# Fitting a nanobody to the helical face of a Paracoccus regulator

An aspartate juts from one helix of the target, and a nanobody loop curls around it, making hydrogen bonds through its backbone. The target is a Paracoccus protein annotated as containing an HTH-type transcriptional regulator MT1864/Rv1816-like C-terminal domain. Every structure and effect described here is predicted, and none comes from a binding measurement.

Target sequence: MPSATRPGSNICSDAIEAMTSLMDRTGQVPSLAELAKSMSVGEDALRRIFRDEGHLLMVVAENAMILLHDECTRAVVAADAGDPIAQFSALADAYVEWSHNNPREFRFIGSMPAGQFEGNETLTRYEQSIHEVMLRMLARAQSAGAIAEDEDLQLLVAIAHTYAYGVASKMLLGDLARWTPGLSDRDAARAILHGLIERVLR

Starting nanobody, 115 residues: EVQLVESGGGLVQAGESLRLSCAASGSTDSISAMGWYRQPPGKQREGVAAIGDAGGTQYAESVKGRFAISKANAKNTVYLQMNSLRPEDTAVYYCKVLTKRDEYWGQGTQVTVSS

A model of the two together, with the target as the first chain:
């Protein structure tokens, strides 16, 4: 039986997984040589694909953003289109889950200098797609009377994005549960985001 | 603008399988997620399954382990494989897609599961 090819079985996907794993364990960005050693491959094989570890780190960030976008848009399509609270809650839950499951990528993307982020077509394309989904959901909520007609929807997206980033950051620091007795940090993050959504969309 | 056409519905006995298809046409290059809803007789429409552009999936609890969503990106087609069908799965099944600009629905296909 010939070897089955599966998603993530090529050397690029393997390098992304190995880089993420090594960073998670060590707290440091490994060199391509260290990465090749951990993967049991020749360093030249990695260098044919990646110029340096900084390039691979950007590819890791790109992959994480693609996964965030997938989780967010899937959550929105699955939620009740006639219920903006349900759609935004699904989006918030997807963001909390992604942040929880990808803490290194969350921190790397969140700390990236704006020029570096904006210079990357993949990161900006997927971020813009999520942004446009949010604007459309808010526009529908506004047309239905759930949001005041004169509300600035661009500003509201900026508020929601900034608020969600802060909540996820504090969740990863273990800094939310003490404000919400009886809830874990992850459950607190969901409750706090849902609380904002319900107050804005009521 | 995107048009959606569902197919593959029909009458089957409990325990049997059925595969639904939904083909998207028109301005399909901005589709970011696709999903299935159903409306049982006398009830509200409910979500069944969804698949994202990178292949992530999710399911309603009532269908987990029995239904599988998949897609063929080159054909802009989403599928729902429905196994171990039960009478309570009887419904009109609707395809839904999310694009950058809007959400679109198909016309629906009837699935009837007899005991």
């Amino acid at each position: 039986m010939p070897s089955a090819t599966r998603p993530g079985s090529n050397i690029c996907s393997d390098a992304i997984e190995a880089m993420t794993s090594l960073m998670d364990r060590t707290g440091q960005v490994p060199s391509l040589a260290e990465l090749a050693k951990s993967m049991s491959v020749g360093e030249d094989a990695l260098r044919r694909i990646f110029r340096d570890e900084g390039h691979l780190l950007m590819v890791v960030a790109e992959n994480a953003m693609i996964l965030l976008h997938d989780e967010c848009t899937r959550a929105v399509v699955a939620a009740d289109a006639g219920d903006p609270i349900a759609q935004f809650s699904a989006l918030a839950d997807a963001y909390v889950e992604w942040s929880h499951n990808n803490p290194r990528e969350f921190r790397f993307i969140g700390s990236m200098p704006a020029g570096q982020f904006e210079g990357n077509e993949t990161l900006t394309r997927y971020e813009q797609s999520i942004h446009e989904v949010m604007l459309r959901m808010l526009a529908r909520a506004q047309s239905a009377g759930a949001i005041a007609e004169d509300e600035d929807l661009q500003l509201l997206v900026a508020i929601a994005h900034t608020y969600a980033y802060g909540v996820a950051s504090k969740m990863l620091l273990g800094d939310l549960a003490r404000w919400t007795p009886g809830l874990s940090d992850r459950d607190a993050a969901r409750a706090i985001l849902h609380g904002l959504i319900e107050r804005v969309l009521r | 603008e995107v048009q959606l056409v569902e197919s593959g519905g029909g009458l089957v006995q409990a325990g049997e399988s059925l595969r639904l298809s939904c083909a998207a046409s028109g301005s399909t290059d901005s589709i970011s997620a696709m999903g299935w809803y159903r409306q049982p007789p006398g009830k509200q429409r409910e979500g069944v399954a969804a698949i994202g552009d990178a292949g992530g999936t999710q399911y309603a609890e009532s269908v987990k382990g029995r239904f599988a969503i998949s897609k063929a990106n080159a054909k802009n087609t989403v599928y729902l494989q429905m196994n171990s069908l039960r009478p309570e799965d009887t419904a009109v099944y609707y395809c839904k897609v999310l694009t950058k600009r809007d959400e679109y629905w198909g016309q629906g296909t009837q699935v009837t599961v007899s005991s």

Numbering runs sequentially along each chain, without an antibody scheme. The aspartate is target D70, and the binder's CDR2 loop meets both it and R74. Farther along the helix, target T73, V76 and V77 form a patch covered by binder A33 and L98. The binder's CDR3 also reaches a neighboring helix carrying R136 and R140.

## CDR2 around target D70 and R74

The first design is D53V, in CDR2, where binder D53 hydrogen-bonds to target D70 through its backbone. Predicted affinity decreases sharply from the starting level, and no reliable binding pose emerges. Valine keeps the backbone atoms, but its branched side chain may disfavor the turn that positions them.

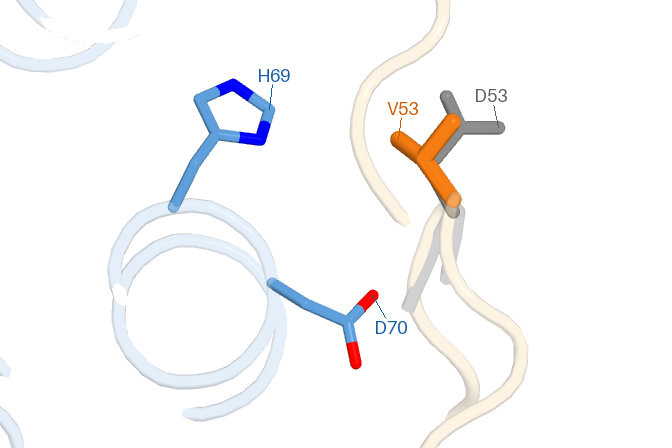
Binder D53V beside target H69 and D70, with the old side chain gray, the new one orange and target residues blue. Only one of the repeated predictions is pictured each time, with dashes for its possible hydrogen bonds; the text counts only contacts that most of the models share.

G35M+D53P replaces the same aspartate along with binder G35, a CDR1 residue that only grazes target V77. The result is a large decrease in predicted affinity, with the nanobody's placement uncertain. Proline lacks a backbone NH to donate, and methionine may crowd the interface; either could be responsible.

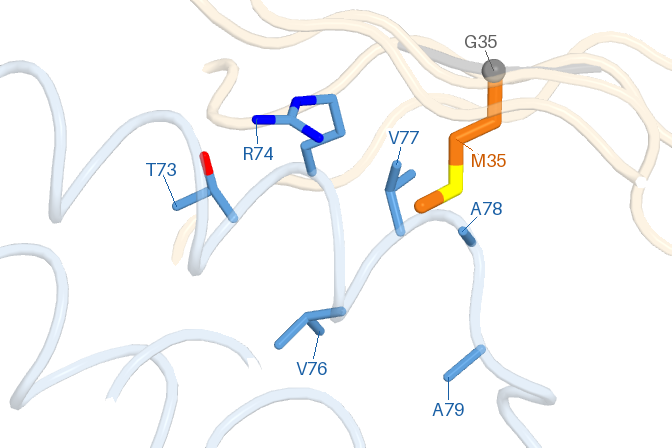
Binder G35M, overlaid on the earlier pose, near target T73, V77 and A78.

G56R changes a CDR2 glycine whose backbone hydrogen-bonds to target D70 and R74. Predicted affinity falls steeply, and the complex has no convincing arrangement. Arginine might seem a partner for D70, but it probably brings too much bulk and positive charge next to R74.

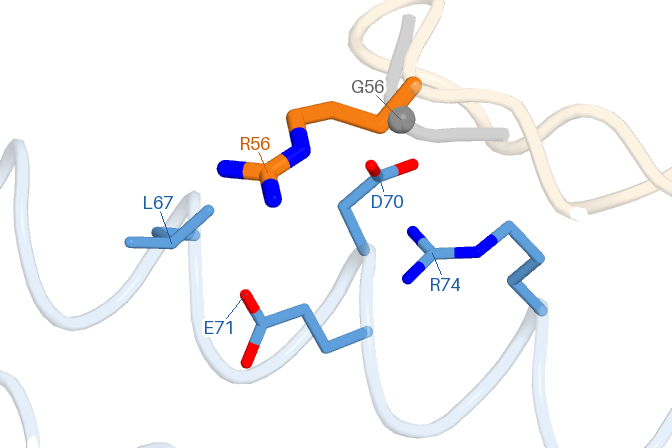
Binder G56R with target L67, D70, E71 and R74.

G56E+Q58I alters that glycine together with binder Q58, which lies against target R74 and hydrogen-bonds to it. Predicted affinity decreases greatly, leaving no trustworthy pose. Isoleucine cannot make glutamine's side-chain hydrogen bond, and glutamate may be repelled by target D70 and E71, though the two effects cannot be separated.

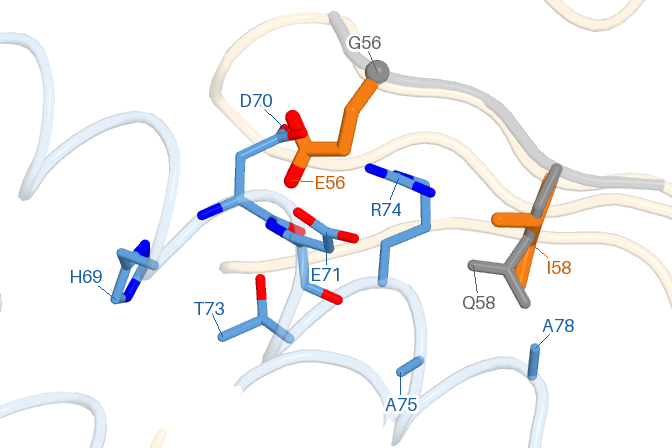
Binder G56E+Q58I, overlaid on the earlier pose, near target D70, E71, R74 and A78.

G56S puts serine in place of the glycine facing target D70 and R74. Predicted affinity increases, making this the best design so far, and the change is carried forward. Serine keeps the backbone bond to D70 and adds side-chain hydrogen bonds to D70 and R74. A hydroxyl can both donate and accept, which likely suits this tight spot between an acid and a base.

The surroundings adjust as well. Binder positions 56 and 57 lose their backbone bonds to target R74, binder A50 replaces Q58 against target A78, and binder K100 stops resting on target E132.

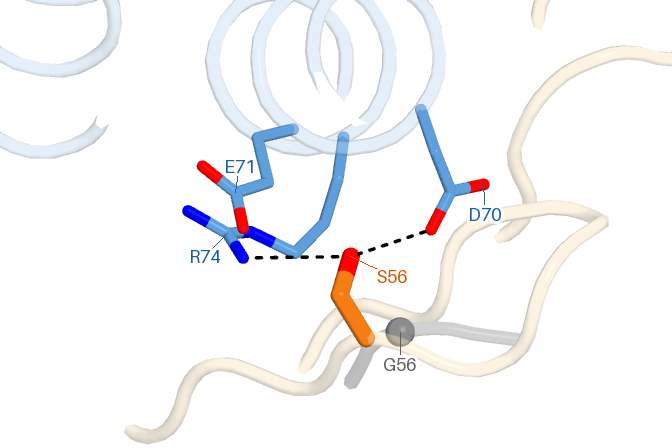
Binder G56S with target D70, E71 and R74.

## CDR1 and CDR3 near target V77 and R136

M34Y+R101E changes two peripheral binder residues: M34 in CDR1 skims target V77, and R101 in CDR3 skims target R136. The pair increases predicted affinity, and both changes join G56S in the best design so far. Neither new side chain makes appreciably more contact, but binder D102 gains a salt bridge to target R140. A more negative CDR3 may suit this arginine-bearing helix, although neither change can take the credit alone.

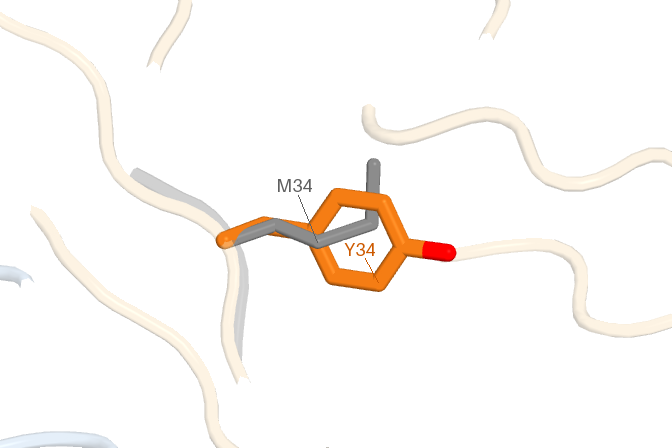
Binder M34Y, with no target residue near enough to be drawn.

L98D replaces the CDR3 leucine that sits across target T73, V76 and V77. A large decrease in predicted affinity follows, with no dependable pose. The likely cost is burying a charge, since aspartate must shed water to occupy a mostly nonpolar patch that offers little in return.

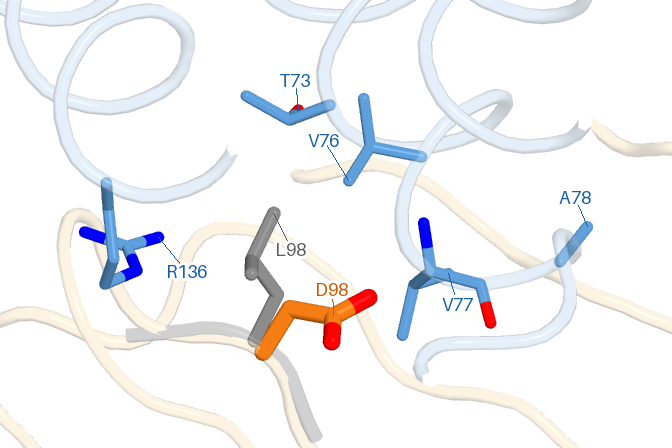
Binder L98D, overlaid on the earlier pose, near target T73, V76 and V77.

In K100P, the outgoing CDR3 lysine uses its backbone to hydrogen-bond with target R136. Predicted affinity is essentially unchanged, so lysine stays. Proline gives up that bond and rests against target E132, while binder E101 comes close to the like-charged E132 and binder D102 loses its salt bridge. The new packing may offset these costs, or this edge may simply contribute little.

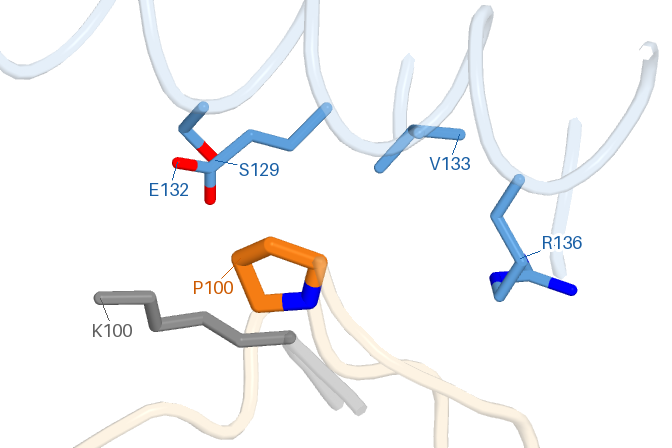
Binder K100P with target S129, E132, V133 and R136.

Y34F removes the hydroxyl from binder Y34, which has only glancing contact with target V77. Predicted affinity holds about level, and tyrosine is retained. Phenylalanine is just as peripheral, suggesting that the hydroxyl matters little. The bridge from binder D102 to target R140 disappears again without evident cost, so it is a doubtful explanation for the gain from M34Y+R101E.

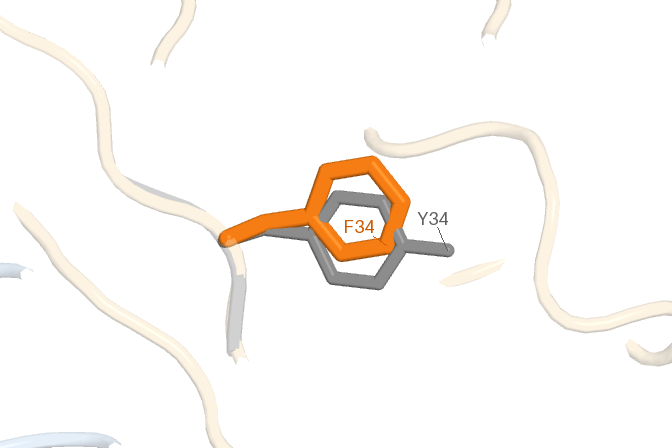
Binder Y34F, with no target residue within drawing range.

## Along the target helix from D70 to A78

G35Y+I51D changes binder G35, at the fringe of target V77, and I51 in CDR2, which just brushes target R74. Predicted affinity drops far below that of the best design so far, and the binding geometry is unresolved. Tyrosine may not fit where glycine does. Position 51 also usually faces into a nanobody's fold, where aspartate could unsettle CDR2.

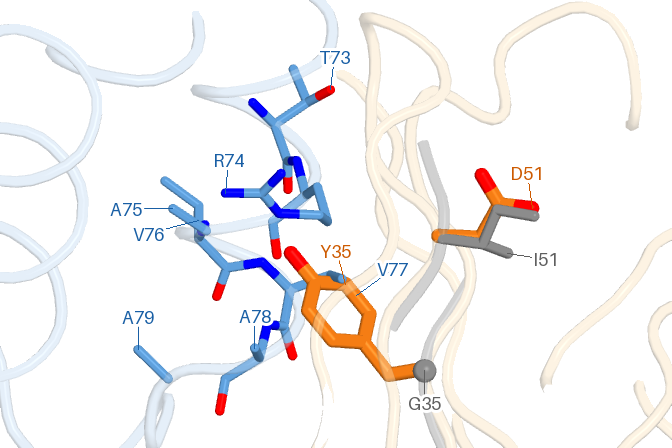
Binder G35Y+I51D, overlaid on the earlier pose, near target R74, V77 and A78.

S56R+T99D replaces the binder serine that bonds to target D70 and R74, plus T99 in CDR3, whose backbone bonds to target R136. Predicted affinity decreases sharply, though here there is a pose to inspect. Binder R56 lies against target L67, forms a salt bridge with E71 and makes a backbone bond to R74, but binder positions 55 and 56 both let go of D70.

In CDR3, D99 has no stable contact, K100 loses its bond to target R136 and D102 its bridge to R140. Binder E101 settles against target V133 and the like-charged E132. The new contacts apparently cannot repay the disruption in both loops.

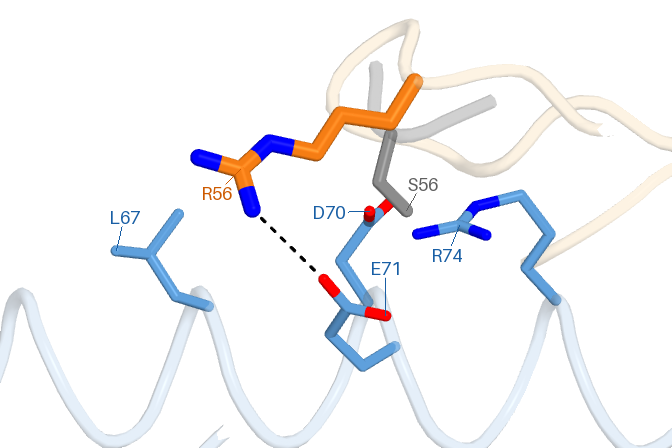
Binder S56R with target L67, D70, E71 and R74.

G35F+G52R replaces two binder glycines with marginal contacts, G35 by target V77 and G52 in CDR2 by target D70 and R74. The combination greatly decreases predicted affinity and yields no credible pose. A glycine that makes little contact may still matter because it leaves room for the helix to approach.

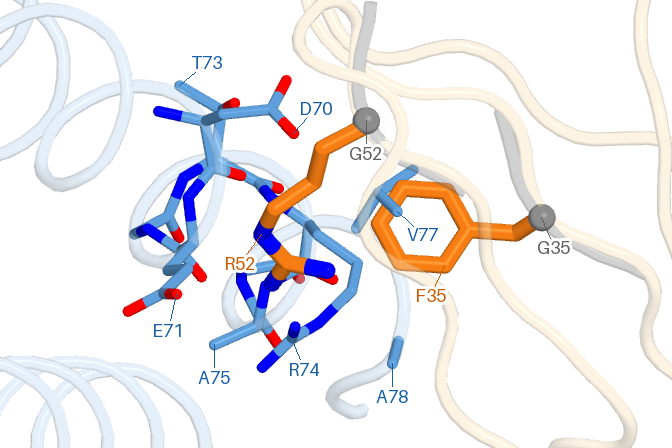
Binder G35F+G52R, overlaid on the earlier pose, near target D70, T73, R74 and V77.

## The loops flanking target T73 and V77

S32H+L98H introduces histidine at binder S32, a CDR1 residue resting on target T73, and at L98, which covers target T73, V76 and V77. Predicted affinity is much lower, and the nanobody cannot be placed with confidence. Given L98D, a polar ring at 98 is a plausible cause, but a contribution from H32 remains possible.

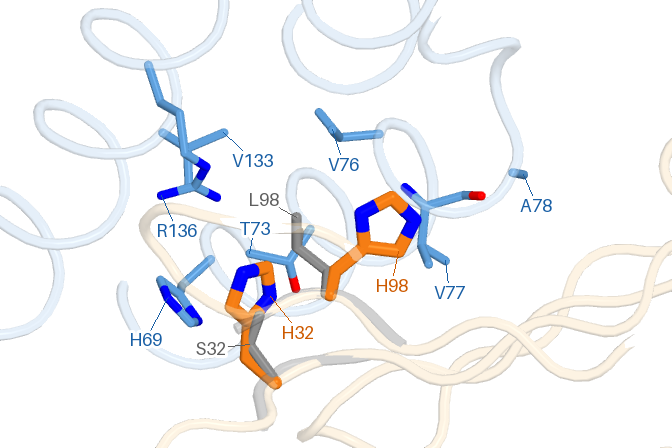
Binder S32H+L98H, overlaid on the earlier pose, near target H69, T73, V76 and V77.

G35E+K100L changes the binder glycine bordering target V77 and the lysine whose backbone bonds to target R136. Predicted affinity decreases steeply, with no well-defined complex. Since position 100 tolerates proline, suspicion falls on the size and charge of glutamate at 35, although this design does not isolate it.

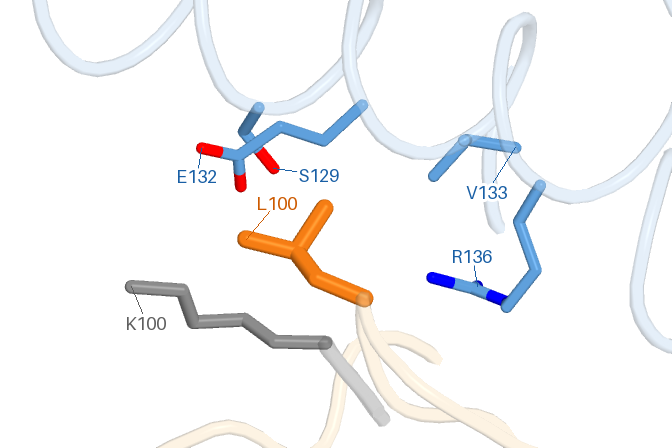
Binder K100L, overlaid on the earlier pose, near target E132, V133 and R136.

A33K+T57D replaces binder A33, nestled against target T73 and V77, and T57 in CDR2, which now scarcely reaches target R74. There is a large decrease in predicted affinity and no reliable pose. A long, charged lysine probably fits poorly in alanine's small nonpolar space, while aspartate's share in the loss is unknown.

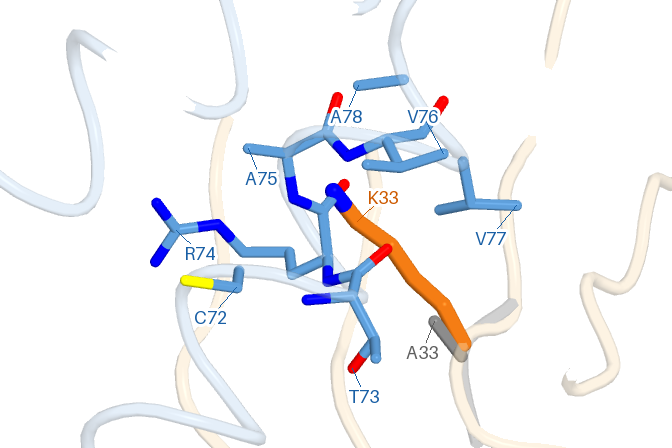
Binder A33K, overlaid on the earlier pose, near target T73, R74 and V77.

S32L+T57K changes the binder serine against target T73 and the threonine at the edge of target R74. Predicted affinity increases, and both changes are kept. L32 still rests on T73, K57 hardly engages R74, and binder A50 loses its packing with target A78. Leucine may cover T73 better than serine does, but the contacts neither explain the gain nor show which change supplies it.

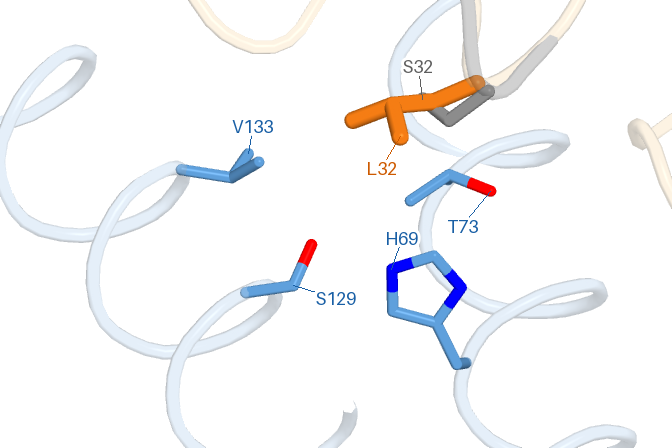
Binder S32L with target H69, T73, S129 and V133.

## The whole interface

The best design overall is S32L+M34Y+G56S+T57K+R101E. Its predicted affinity is far higher than the starting nanobody's, and its interface is modelled with confidence.

Final sequence: EVQLVESGGGLVQAGESLRLSCAASGSTDSILAYGWYRQPPGKQREGVAAIGDAGSKQYAESVKGRFAISKANAKNTVYLQMNSLRPEDTAVYYCKVLTKEDEYWGQGTQVTVSS

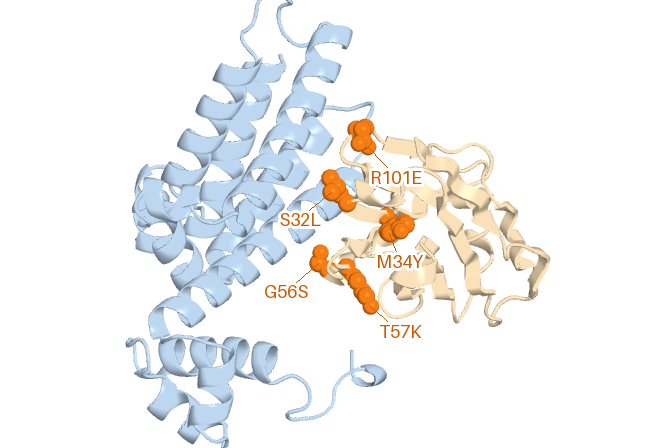
The final complex, with the target pale blue, the binder pale orange and side chains that differ from the start as orange spheres.

The predictions favor a binder whose backbone at positions 53 to 56 wraps target D70. That means keeping aspartate at 53, where valine is costly, and using a small hydrogen-bonding serine at 56, where arginine is costly. Binder S56 and Q58 also give target R74 neutral, polar partners.

Over target T73, V76 and V77, they favor a small alanine at binder position 33 and a nonpolar leucine at 98, with leucine accommodated at 32. Glycine is the safer choice at 35, since every design that enlarges it fares much worse, though always alongside another change. Binder Y37 and K96 hydrogen-bond to the target backbone at the helix's end, and E103 to target Q87, but their importance is untested.

The periphery at binder positions 34, 57, 100 and 101 accepts some variation. In the center, the predictions argue against burying charge on the V77 patch, crowding the helix with bulky side chains or disturbing the turn around D70.